# Substitutions in a minibinder against D-ribose pyranase

The starting design is a helical minibinder of 68 residues that lays its third helix across a bacterial D-ribose pyranase.

Target sequence: MKPKKRILHERLAAVVASLRHGEMLFIADAGSGTSSKALYPLDSSVEYIDVEVVTGSPSFEDIVTTLVACGDFEGAIVTEDMIEVNQKDYQLLVDLLGKKNIHSMHYIPEYYEMRDRCKAVVQTGDYGVHAQAILIAGYPSAEISMKWLKEGIKGK

Starting binder: MSKEEMREVIRELLRELAQYGDDEAVRELAEALRNATTPEELKYVRYEVQYAIQMAAYEEHRREEAAQ

Predicted structure:
Amino acid sequence: MKPKKRILHERLAAVVASLRHGEMLFIADAGSGTSSKALYPLDSSVEYIDVEVVTGSPSFEDIVTTLVACGDFEGAIVTEDMIEVNQKDYQLLVDLLGKKNIHSMHYIPEYYEMRDRCKAVVQTGDYGVHAQAILIAGYPSAEISMKWLKEGIKGK
Amino acid sequence: MSKEEMREVIRELLRELAQYGDDEAVRELAEALRNATTPEELKYVRYEVQYAIQMAAYEEHRREEAAQ
Repeated sequence: MKPKKRILHERLAAVVASLRHGEMLFIADAGSGTSSKALYPLDSSVEYIDVEVVTGSPSFEDIVTTLVACGDFEGAIVTEDMIEVNQKDYQLLVDLLGKKNIHSMHYIPEYYEMRDRCKAVVQTGDYGVHAQAILIAGYPSAEISMKWLKEGIKGK
Repeated sequence: MSKEEMREVIRELLRELAQYGDDEAVRELAEALRNATTPEELKYVRYEVQYAIQMAAYEEHRREEAAQ
């Protein structure tokens, strides 16, 4: 029997519960400049959820494992750099979501443009280089194409 | 977001970058901001400043770990 998990952080639980199919959640490492001082929300409806506790905690692994266990995510977008320089966290995503559901792109401008389109940002304490990803909200009976995601999510 | 609102966001980011002490990077990106005239150009300047902050944060953390 695998351990049951539930999200205890109120704002994070609310965001996960509100995600519609194809909406995206950005999981930010501590160096990615997503704090209120470094990243201005471009749309007032985007939530910035700071879950940092101390250097290194919560880790990318802590947050992503919890989110995949508690929510419905069909895939992830990562930087091409992550695959080279953070193989451990990349492999975690592969193990959780399946390699066919992990999409890579150039950091600037493609990944940054997708990051700008996320419904929320979850700021971790993980200082791992490229310990970050964009999670794509799922629905088991249909997968949204990467082309559709790159062109925008209707109704957003 | 207006162009002027975006310029102010980028100025705030440049002030954050300046805290890391790389004055040349700050000067180069401030000039890029002055030269940017379209929303697309401003977006790219924002991205470059955000990237610079990220790299500086990683480097500072790496130095702190090595000093342990």

On helix 3, binder Tyr44, Tyr47 and Tyr51 cover a patch formed by target Tyr107, Ile108, Pro109 and Tyr112. Beside it, binder Lys43 and Arg46 form salt bridges with target Glu113 and Asp116. Farther along, binder Gln54, Tyr58 and His61 reach the target segments Asp29 to Ser32 and Tyr127 to His130. Helix 1 leans against target Ala38.

All structures and binding effects described here are computed predictions, with no measurements behind them. Each round alters the reference, meaning the best design so far, and its substitutions are kept only if the variant ranks higher.

## Round 1

Q: Binder Gln19 in helix 1 and Met55 in helix 3 make no lasting contact with the target. What does Gln19→Gly + Met55→Glu do?

A: Predicted binding is stronger, and the variant becomes the reference. Gly19 stays off the target, Glu55 grazes target His130, and binder Gln54 gains a hydrogen bond to target Gln132. A carboxylate may suit this polar edge better than methionine, though the two substitutions are not separated.

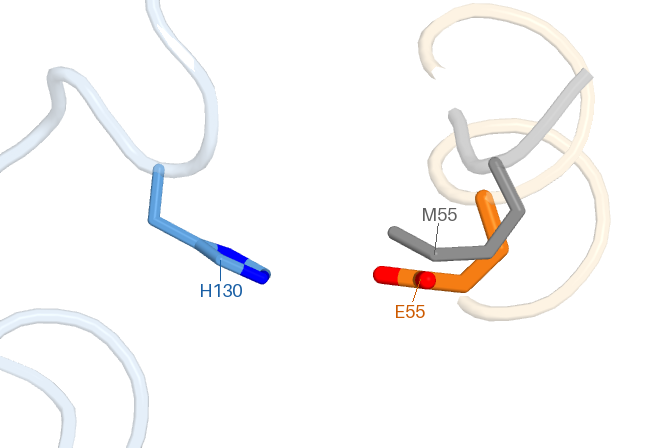
Met55→Glu beside target His130, with the old side chain gray, the new one orange and the target blue. These views use one predicted model apiece and draw its polar contacts as dashes; only those that persist from model to model count as bonds in the text.

## Round 2

Q: Binder Met6 in helix 1 rests against target Leu42, while Glu24 in helix 2 is outside the interface. How does Met6→Gln + Glu24→Lys fare?

A: It ranks lower. Gln6 only brushes Leu42, binder Tyr44 leaves target Ile108, and binder Gln54 loses its bond to target Gln132. A polar amide probably covers leucine less well than methionine, although the charge reversal may also matter.

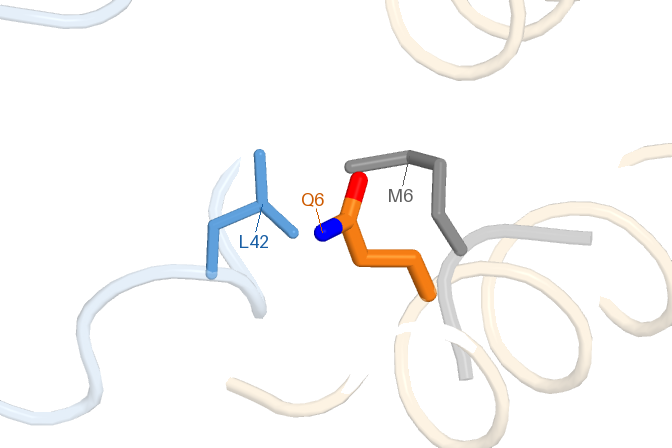
Met6→Gln next to target Leu42.

## Round 3

Q: Binder Tyr47 lies across target Ile108, Pro109, Tyr112 and Glu113 and hydrogen-bonds to Asp116. Binder Tyr51 meets target Tyr107 and Tyr112. What follows from Tyr47→Glu + Tyr51→His?

A: The modelled interface deteriorates sharply. The binder can no longer be placed reliably, so its new contacts are unknown. Smaller, more polar side chains probably leave the hydrophobic patch uncovered, and Glu47 would bring negative charge toward target Glu113 and Asp116.

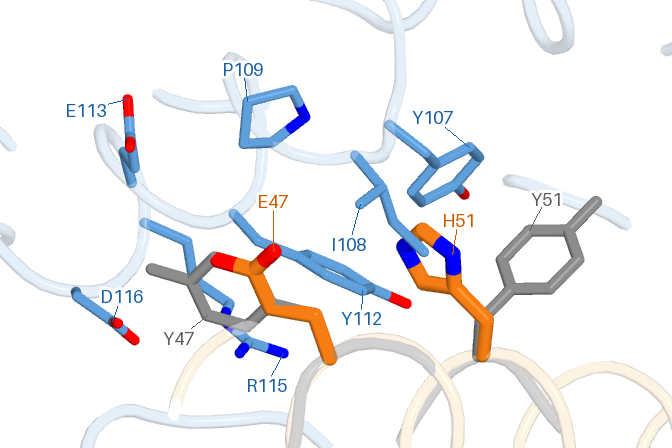
Tyr47→Glu + Tyr51→His, overlaid on the earlier design's pose, with target Tyr107, Ile108, Tyr112, Glu113 and Asp116.

## Round 4

Q: In helix 3, binder Ile53 has no regular target partner, and Ala57 sits against target Gly31. What is the effect of Ile53→Val + Ala57→Ser?

A: The pair is computed to be favorable and joins the reference. Ser57 keeps the Gly31 contact and adds a hydrogen bond to its backbone, while Val53 stays clear of the target. A small hydroxyl plausibly suits a spot so close to the target's main chain, but valine may contribute too.

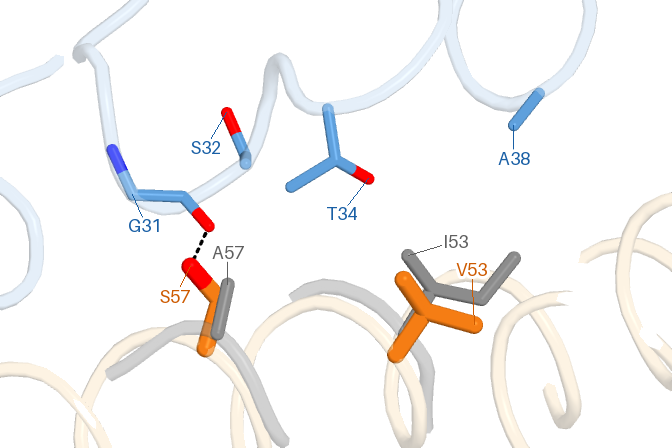
Ile53→Val + Ala57→Ser near target Gly31, Ser32, Thr34 and Ala38.

## Round 5

Q: Binder Ala30 in helix 2 is off the interface, and Glu55 lightly touches target His130. How does Ala30→Ser + Glu55→Tyr compare?

A: Predicted binding is weaker. Ser30 finds no partner, while Tyr55 hydrogen-bonds to His130. Binder Tyr51 and Gln54 gain bonds to target Tyr112, but those from Gln54 to target Gln132 and Ser57 to target Gly31 disappear. The bulky ring may shift how helix 3 sits.

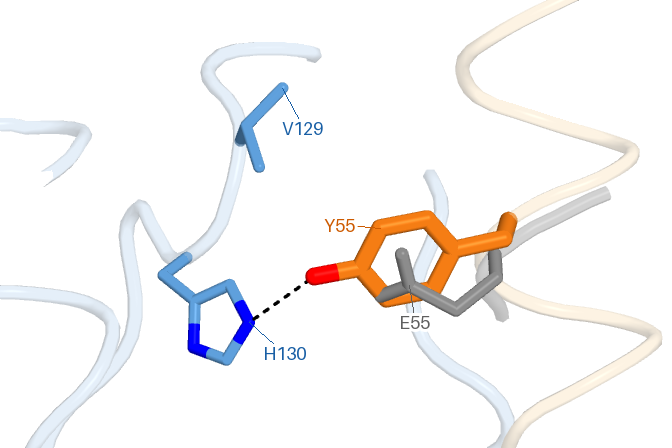
Glu55→Tyr beside target Val129 and His130.

## Round 6

Q: Binder Gln54 touches target Ser32 and hydrogen-bonds to Tyr107 and Gln132. Binder Arg34 in helix 2 has no target contact. What does Arg34→Ala + Gln54→Met do?

A: The ranking is about the same, so the reference stands. Met54 lies against Tyr107 without the amide's hydrogen bonds, and binder Ser57 loses its bond to target Gly31. Nonpolar contact may compensate, which suggests that these bonds are not indispensable.

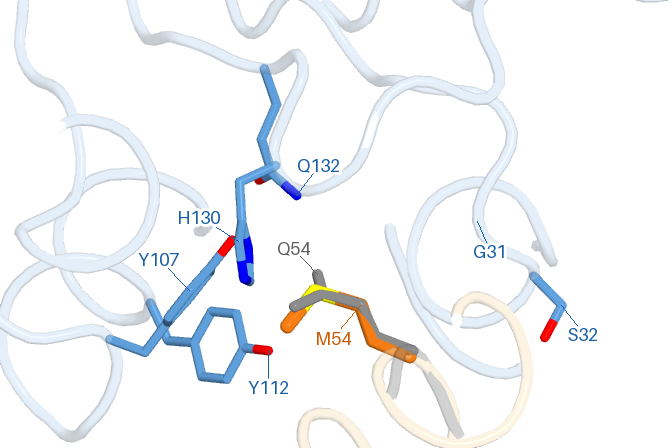
Gln54→Met among target Ser32, Tyr107, Tyr112 and Gln132.

## Round 7

Q: Binder Gln50 hydrogen-bonds to target Arg115 and the Ala38 backbone, and binder His61 rests on target Tyr127. What comes of Gln50→Ile + His61→Leu?

A: Predicted binding is essentially unchanged, and neither is kept. Ile50 meets target Leu39 and Tyr112, Leu61 meets target Ala30 and Tyr127, and binder Glu64 gains a hydrogen bond to Tyr127. These gains seem to balance the hydrogen bonds lost at binder positions 50 and 57.

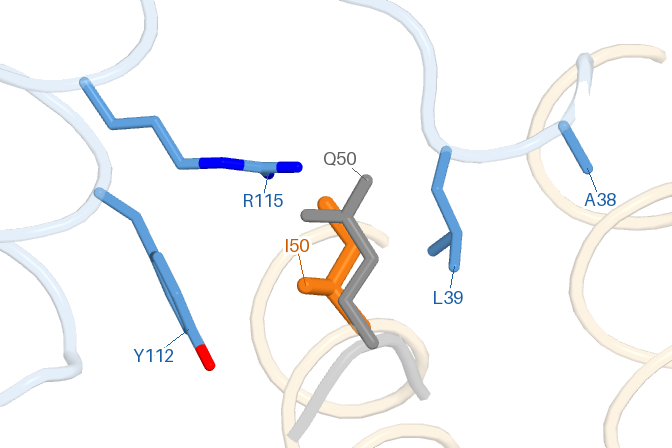
Gln50→Ile with target Ala38, Leu39, Tyr112 and Arg115.

## Round 8

Q: Binder Leu13 in helix 1 contacts target Ala38, and Ser57 in helix 3 bonds to the backbone of target Gly31. How does Leu13→Phe + Ser57→Pro fare?

A: It ranks far lower. Phe13 still reaches Ala38, but Pro57 loses touch with the target, and binder Gln50 gives up its bond to target Arg115. Proline is the likelier cause, since it lacks both serine's hydroxyl and the backbone NH that sustains a helix.

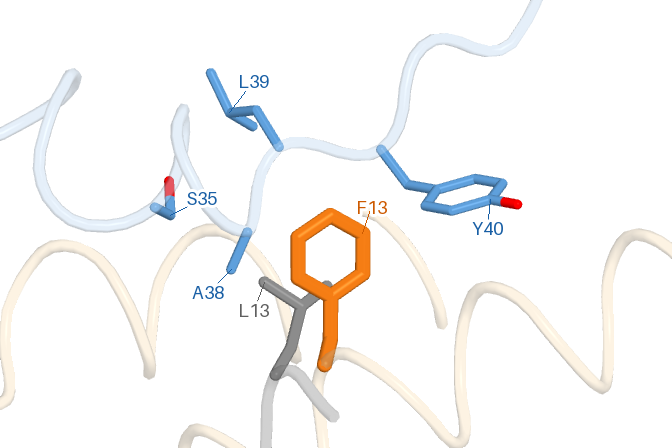
Leu13→Phe near target Ser35, Ala38, Leu39 and Tyr40.

## Round 9

Q: Binder Arg46 lies along target Leu42 and pairs with Asp116, close to the like-charged Arg115. Binder Gln50 bonds to that arginine and to target Ala38. What does Arg46→Ile + Gln50→Glu do?

A: It is predicted to impair binding. Glu50 forms a salt bridge with Arg115 and contacts target Tyr112, but Ile46 hardly reaches Leu42 and cannot pair with Asp116. The new charge pair apparently fails to repay what the original side chains supply.

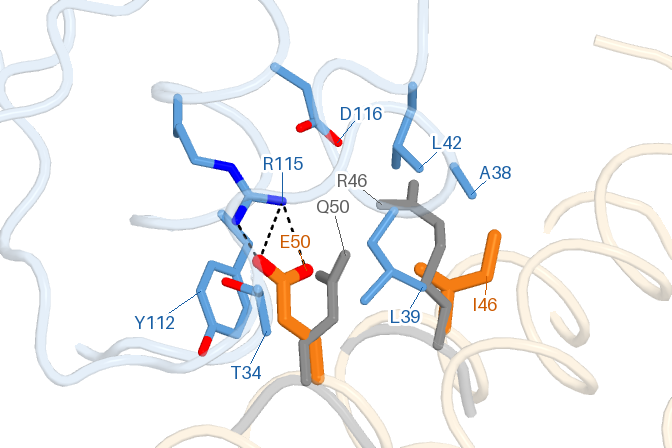
Arg46→Ile + Gln50→Glu facing target Leu42, Tyr112, Arg115 and Asp116.

## Round 10

Q: Binder Glu16 in helix 1 has no settled partner, and Glu48 in helix 3 leans on target Ile108. What follows from Glu16→Lys + Glu48→Asp?

A: Predicted binding is much weaker. Lys16 hydrogen-bonds to target Ser35 and touches Leu39, but binder Asp48 and Tyr44 both miss Ile108, and binder Val9 leaves target Leu42. Aspartate may be too short to cover Ile108, and the lysine may pull helix 1 out of position.

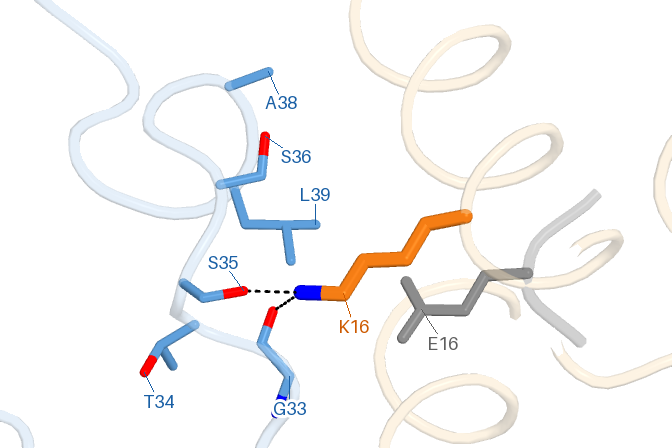
Glu16→Lys near target Ser35, Ala38 and Leu39.

## Round 11

Q: Binder Tyr51 hydrogen-bonds to target Asp81 and nestles against Tyr107 and Tyr112, while binder Glu16 is free of the target. How does Glu16→Asp + Tyr51→Phe compare?

A: It ranks about level, and the reference stays. Phe51 retains the aromatic contacts without the Asp81 bond, Asp16 skims target Ser35, and binder Glu12 gains a salt bridge with target Lys37. The ring probably matters more than its hydroxyl, though the new bridge could mask a cost.

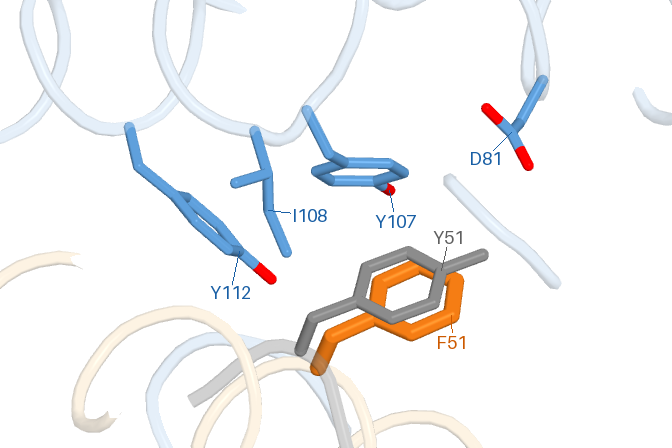
Tyr51→Phe among target Asp81, Tyr107, Ile108 and Tyr112.

## Round 12

Q: Binder Glu55 sits at the fringe of target His130, and binder His61 contacts target Tyr127. What is the effect of Glu55→Ile + His61→Leu?

A: The pair is computed to be strongly unfavorable. Leu61 holds on to Tyr127, but Ile55 finds no partner. Binder Glu48, Tyr51 and Gln54 lose their respective contacts with target Ile108, Tyr112 and Gln132. Because Leu61 is tolerated in round 7, suspicion falls on placing a branched hydrophobic residue at position 55.

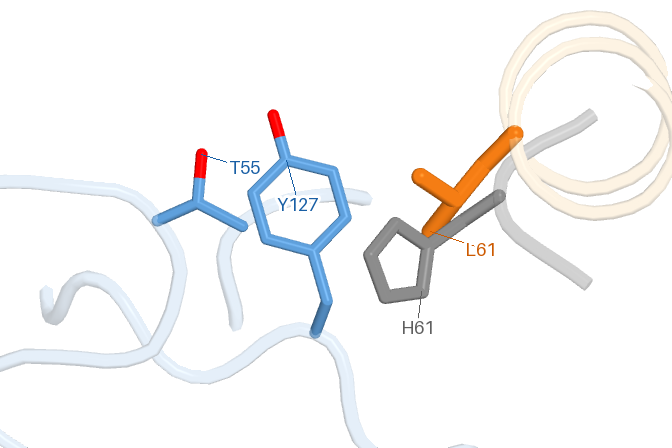
His61→Leu beside target Thr55 and Tyr127.

## Round 13

Q: Binder Gln54 bonds to target Tyr107 and Gln132, and its neighbor Glu55 grazes target His130. What does Gln54→Tyr + Glu55→Ala do?

A: The modelled interface deteriorates. Tyr54 hydrogen-bonds to target Asp29 and the His130 backbone, while binder Tyr58 loses its own bond to Asp29 and Ala55 makes no contact. The new tyrosine may compete with Tyr58, and removing Glu55 may add to the cost.

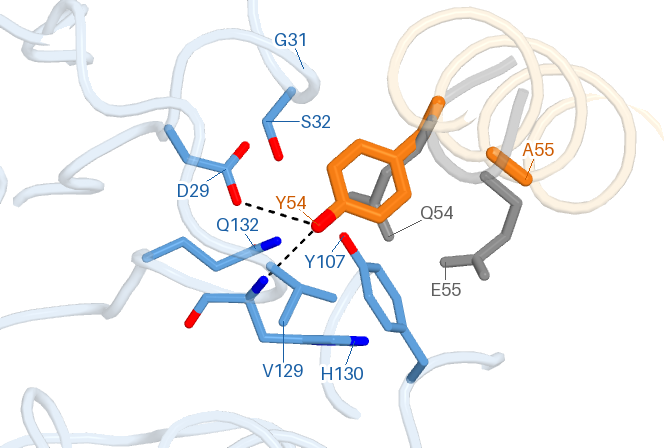
Gln54→Tyr + Glu55→Ala with target Asp29, Tyr107, His130 and Gln132.

## Round 14

Q: Binder Ser57 hydrogen-bonds to target Gly31, while Glu64, late in helix 3, has no consistent contact. How does Ser57→Ala + Glu64→Gln fare?

A: The variant ranks lower. Ala57 only brushes target Gly31 and Tyr127, Gln64 remains unengaged, and binder Val9 and Glu48 slip off target Leu42 and Ile108. Together with round 4, this suggests that serine fits position 57 better than alanine, though neither round isolates it.

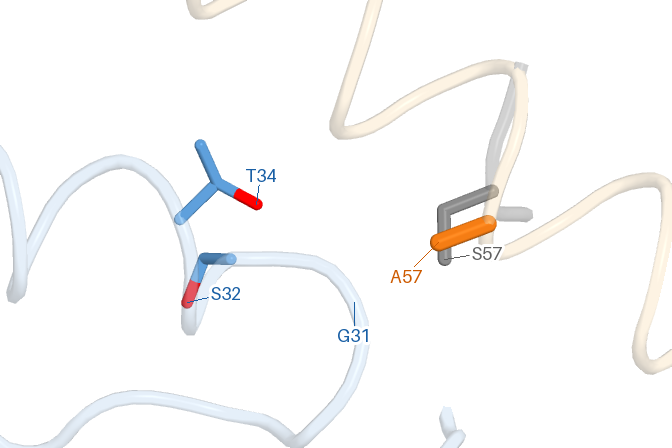
Ser57→Ala near target Gly31, Ser32 and Thr34.

## Round 15

Q: Binder Tyr51 engages target Asp81, Tyr107 and Tyr112, and binder Glu55 just reaches target His130. What comes of Tyr51→Phe + Glu55→Tyr?

A: This is predicted to impair binding severely. Phe51 contacts target Tyr107, Ile108 and Tyr112, and Tyr55 bonds to His130. Binder Gln54 trades its bond to target Gln132 for one to Tyr112 and no longer rests against Tyr107. Rounds 5 and 11 point toward Tyr55 as the main liability, perhaps worsened by the missing hydroxyl at 51.

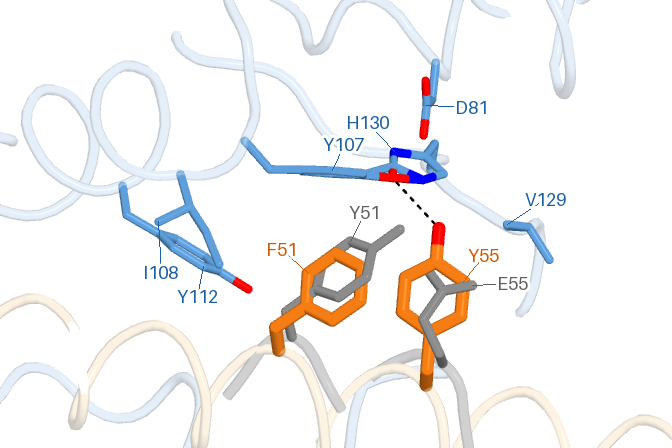
Tyr51→Phe + Glu55→Tyr with target Asp81, Tyr107, Tyr112 and His130.

## Round 16

Q: Binder Val53 stands clear of the target, and Glu55 has only its light contact with target His130. What does restoring the starting residues, Val53→Ile + Glu55→Met, do?

A: Predicted binding weakens. Ile53 grazes target Thr34, and Met55 grazes His130. Binder Gln54 again switches from target Gln132 to Tyr112, and binder Ser57 sits less snugly on target Gly31. Glutamate may help to seat the helix, but its own slight contact does not explain the preference.

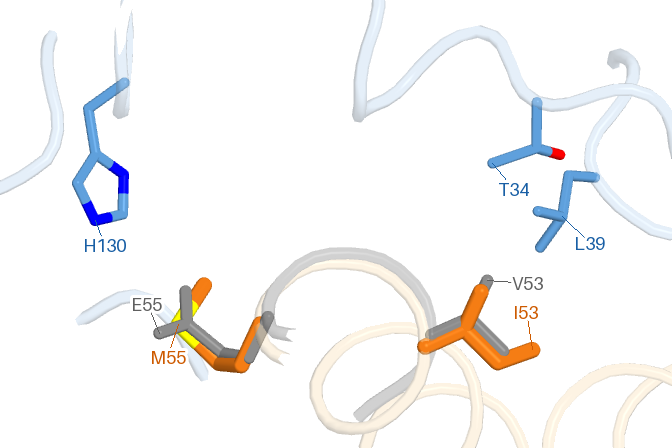
Val53→Ile + Glu55→Met near target Thr34, Leu39 and His130.

## The resulting design

The best design is the one from round 4, carrying Gln19→Gly + Ile53→Val + Met55→Glu + Ala57→Ser. It ranks far higher than the start, and its interface is predicted with confidence.

Final binder: MSKEEMREVIRELLRELAGYGDDEAVRELAEALRNATTPEELKYVRYEVQYAVQEASYEEHRREEAAQ

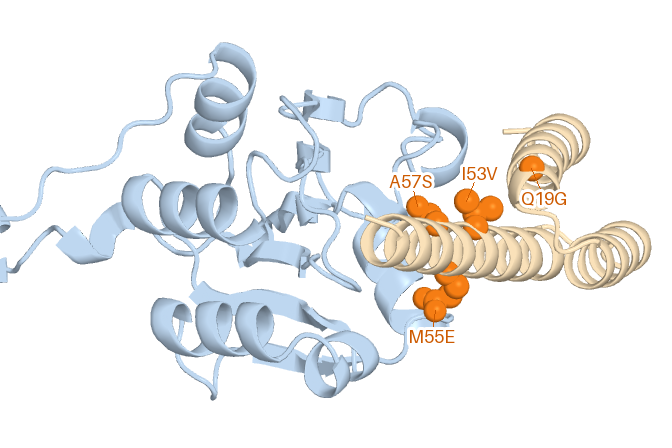
The whole final complex, with the target pale blue, the binder pale orange and side chains that differ from the start as orange spheres.

## What this target wants from a binder

The predictions favor a helix with an aromatic center. Binder Tyr44, Tyr47 and Tyr51, flanked by Glu48, cover the target patch from Tyr107 to Tyr112, while binder Tyr58 spans target Asp29 and His130. Positive side chains at binder positions 43 and 46 complement target Glu113 and Asp116, and nonpolar ones at 9 and 13 cover target Leu42 and Ala38.

Farther along the helix, the favored designs have a small hydroxyl side chain at 57 and glutamate at 55. Every variant that replaces Glu55 ranks lower, although each carries a second substitution. Binder positions 50, 54 and 61 appear more permissive, accepting isoleucine, methionine and leucine respectively in some pairings without predicted gain.

The predictions argue against trading the central tyrosines for smaller polar residues, putting proline in helix 3, shortening the side chains at 46 and 48, or crowding Tyr58 with another ring. Several variants gain a hydrogen bond or salt bridge and still rank lower, so a new contact should be weighed against those it displaces.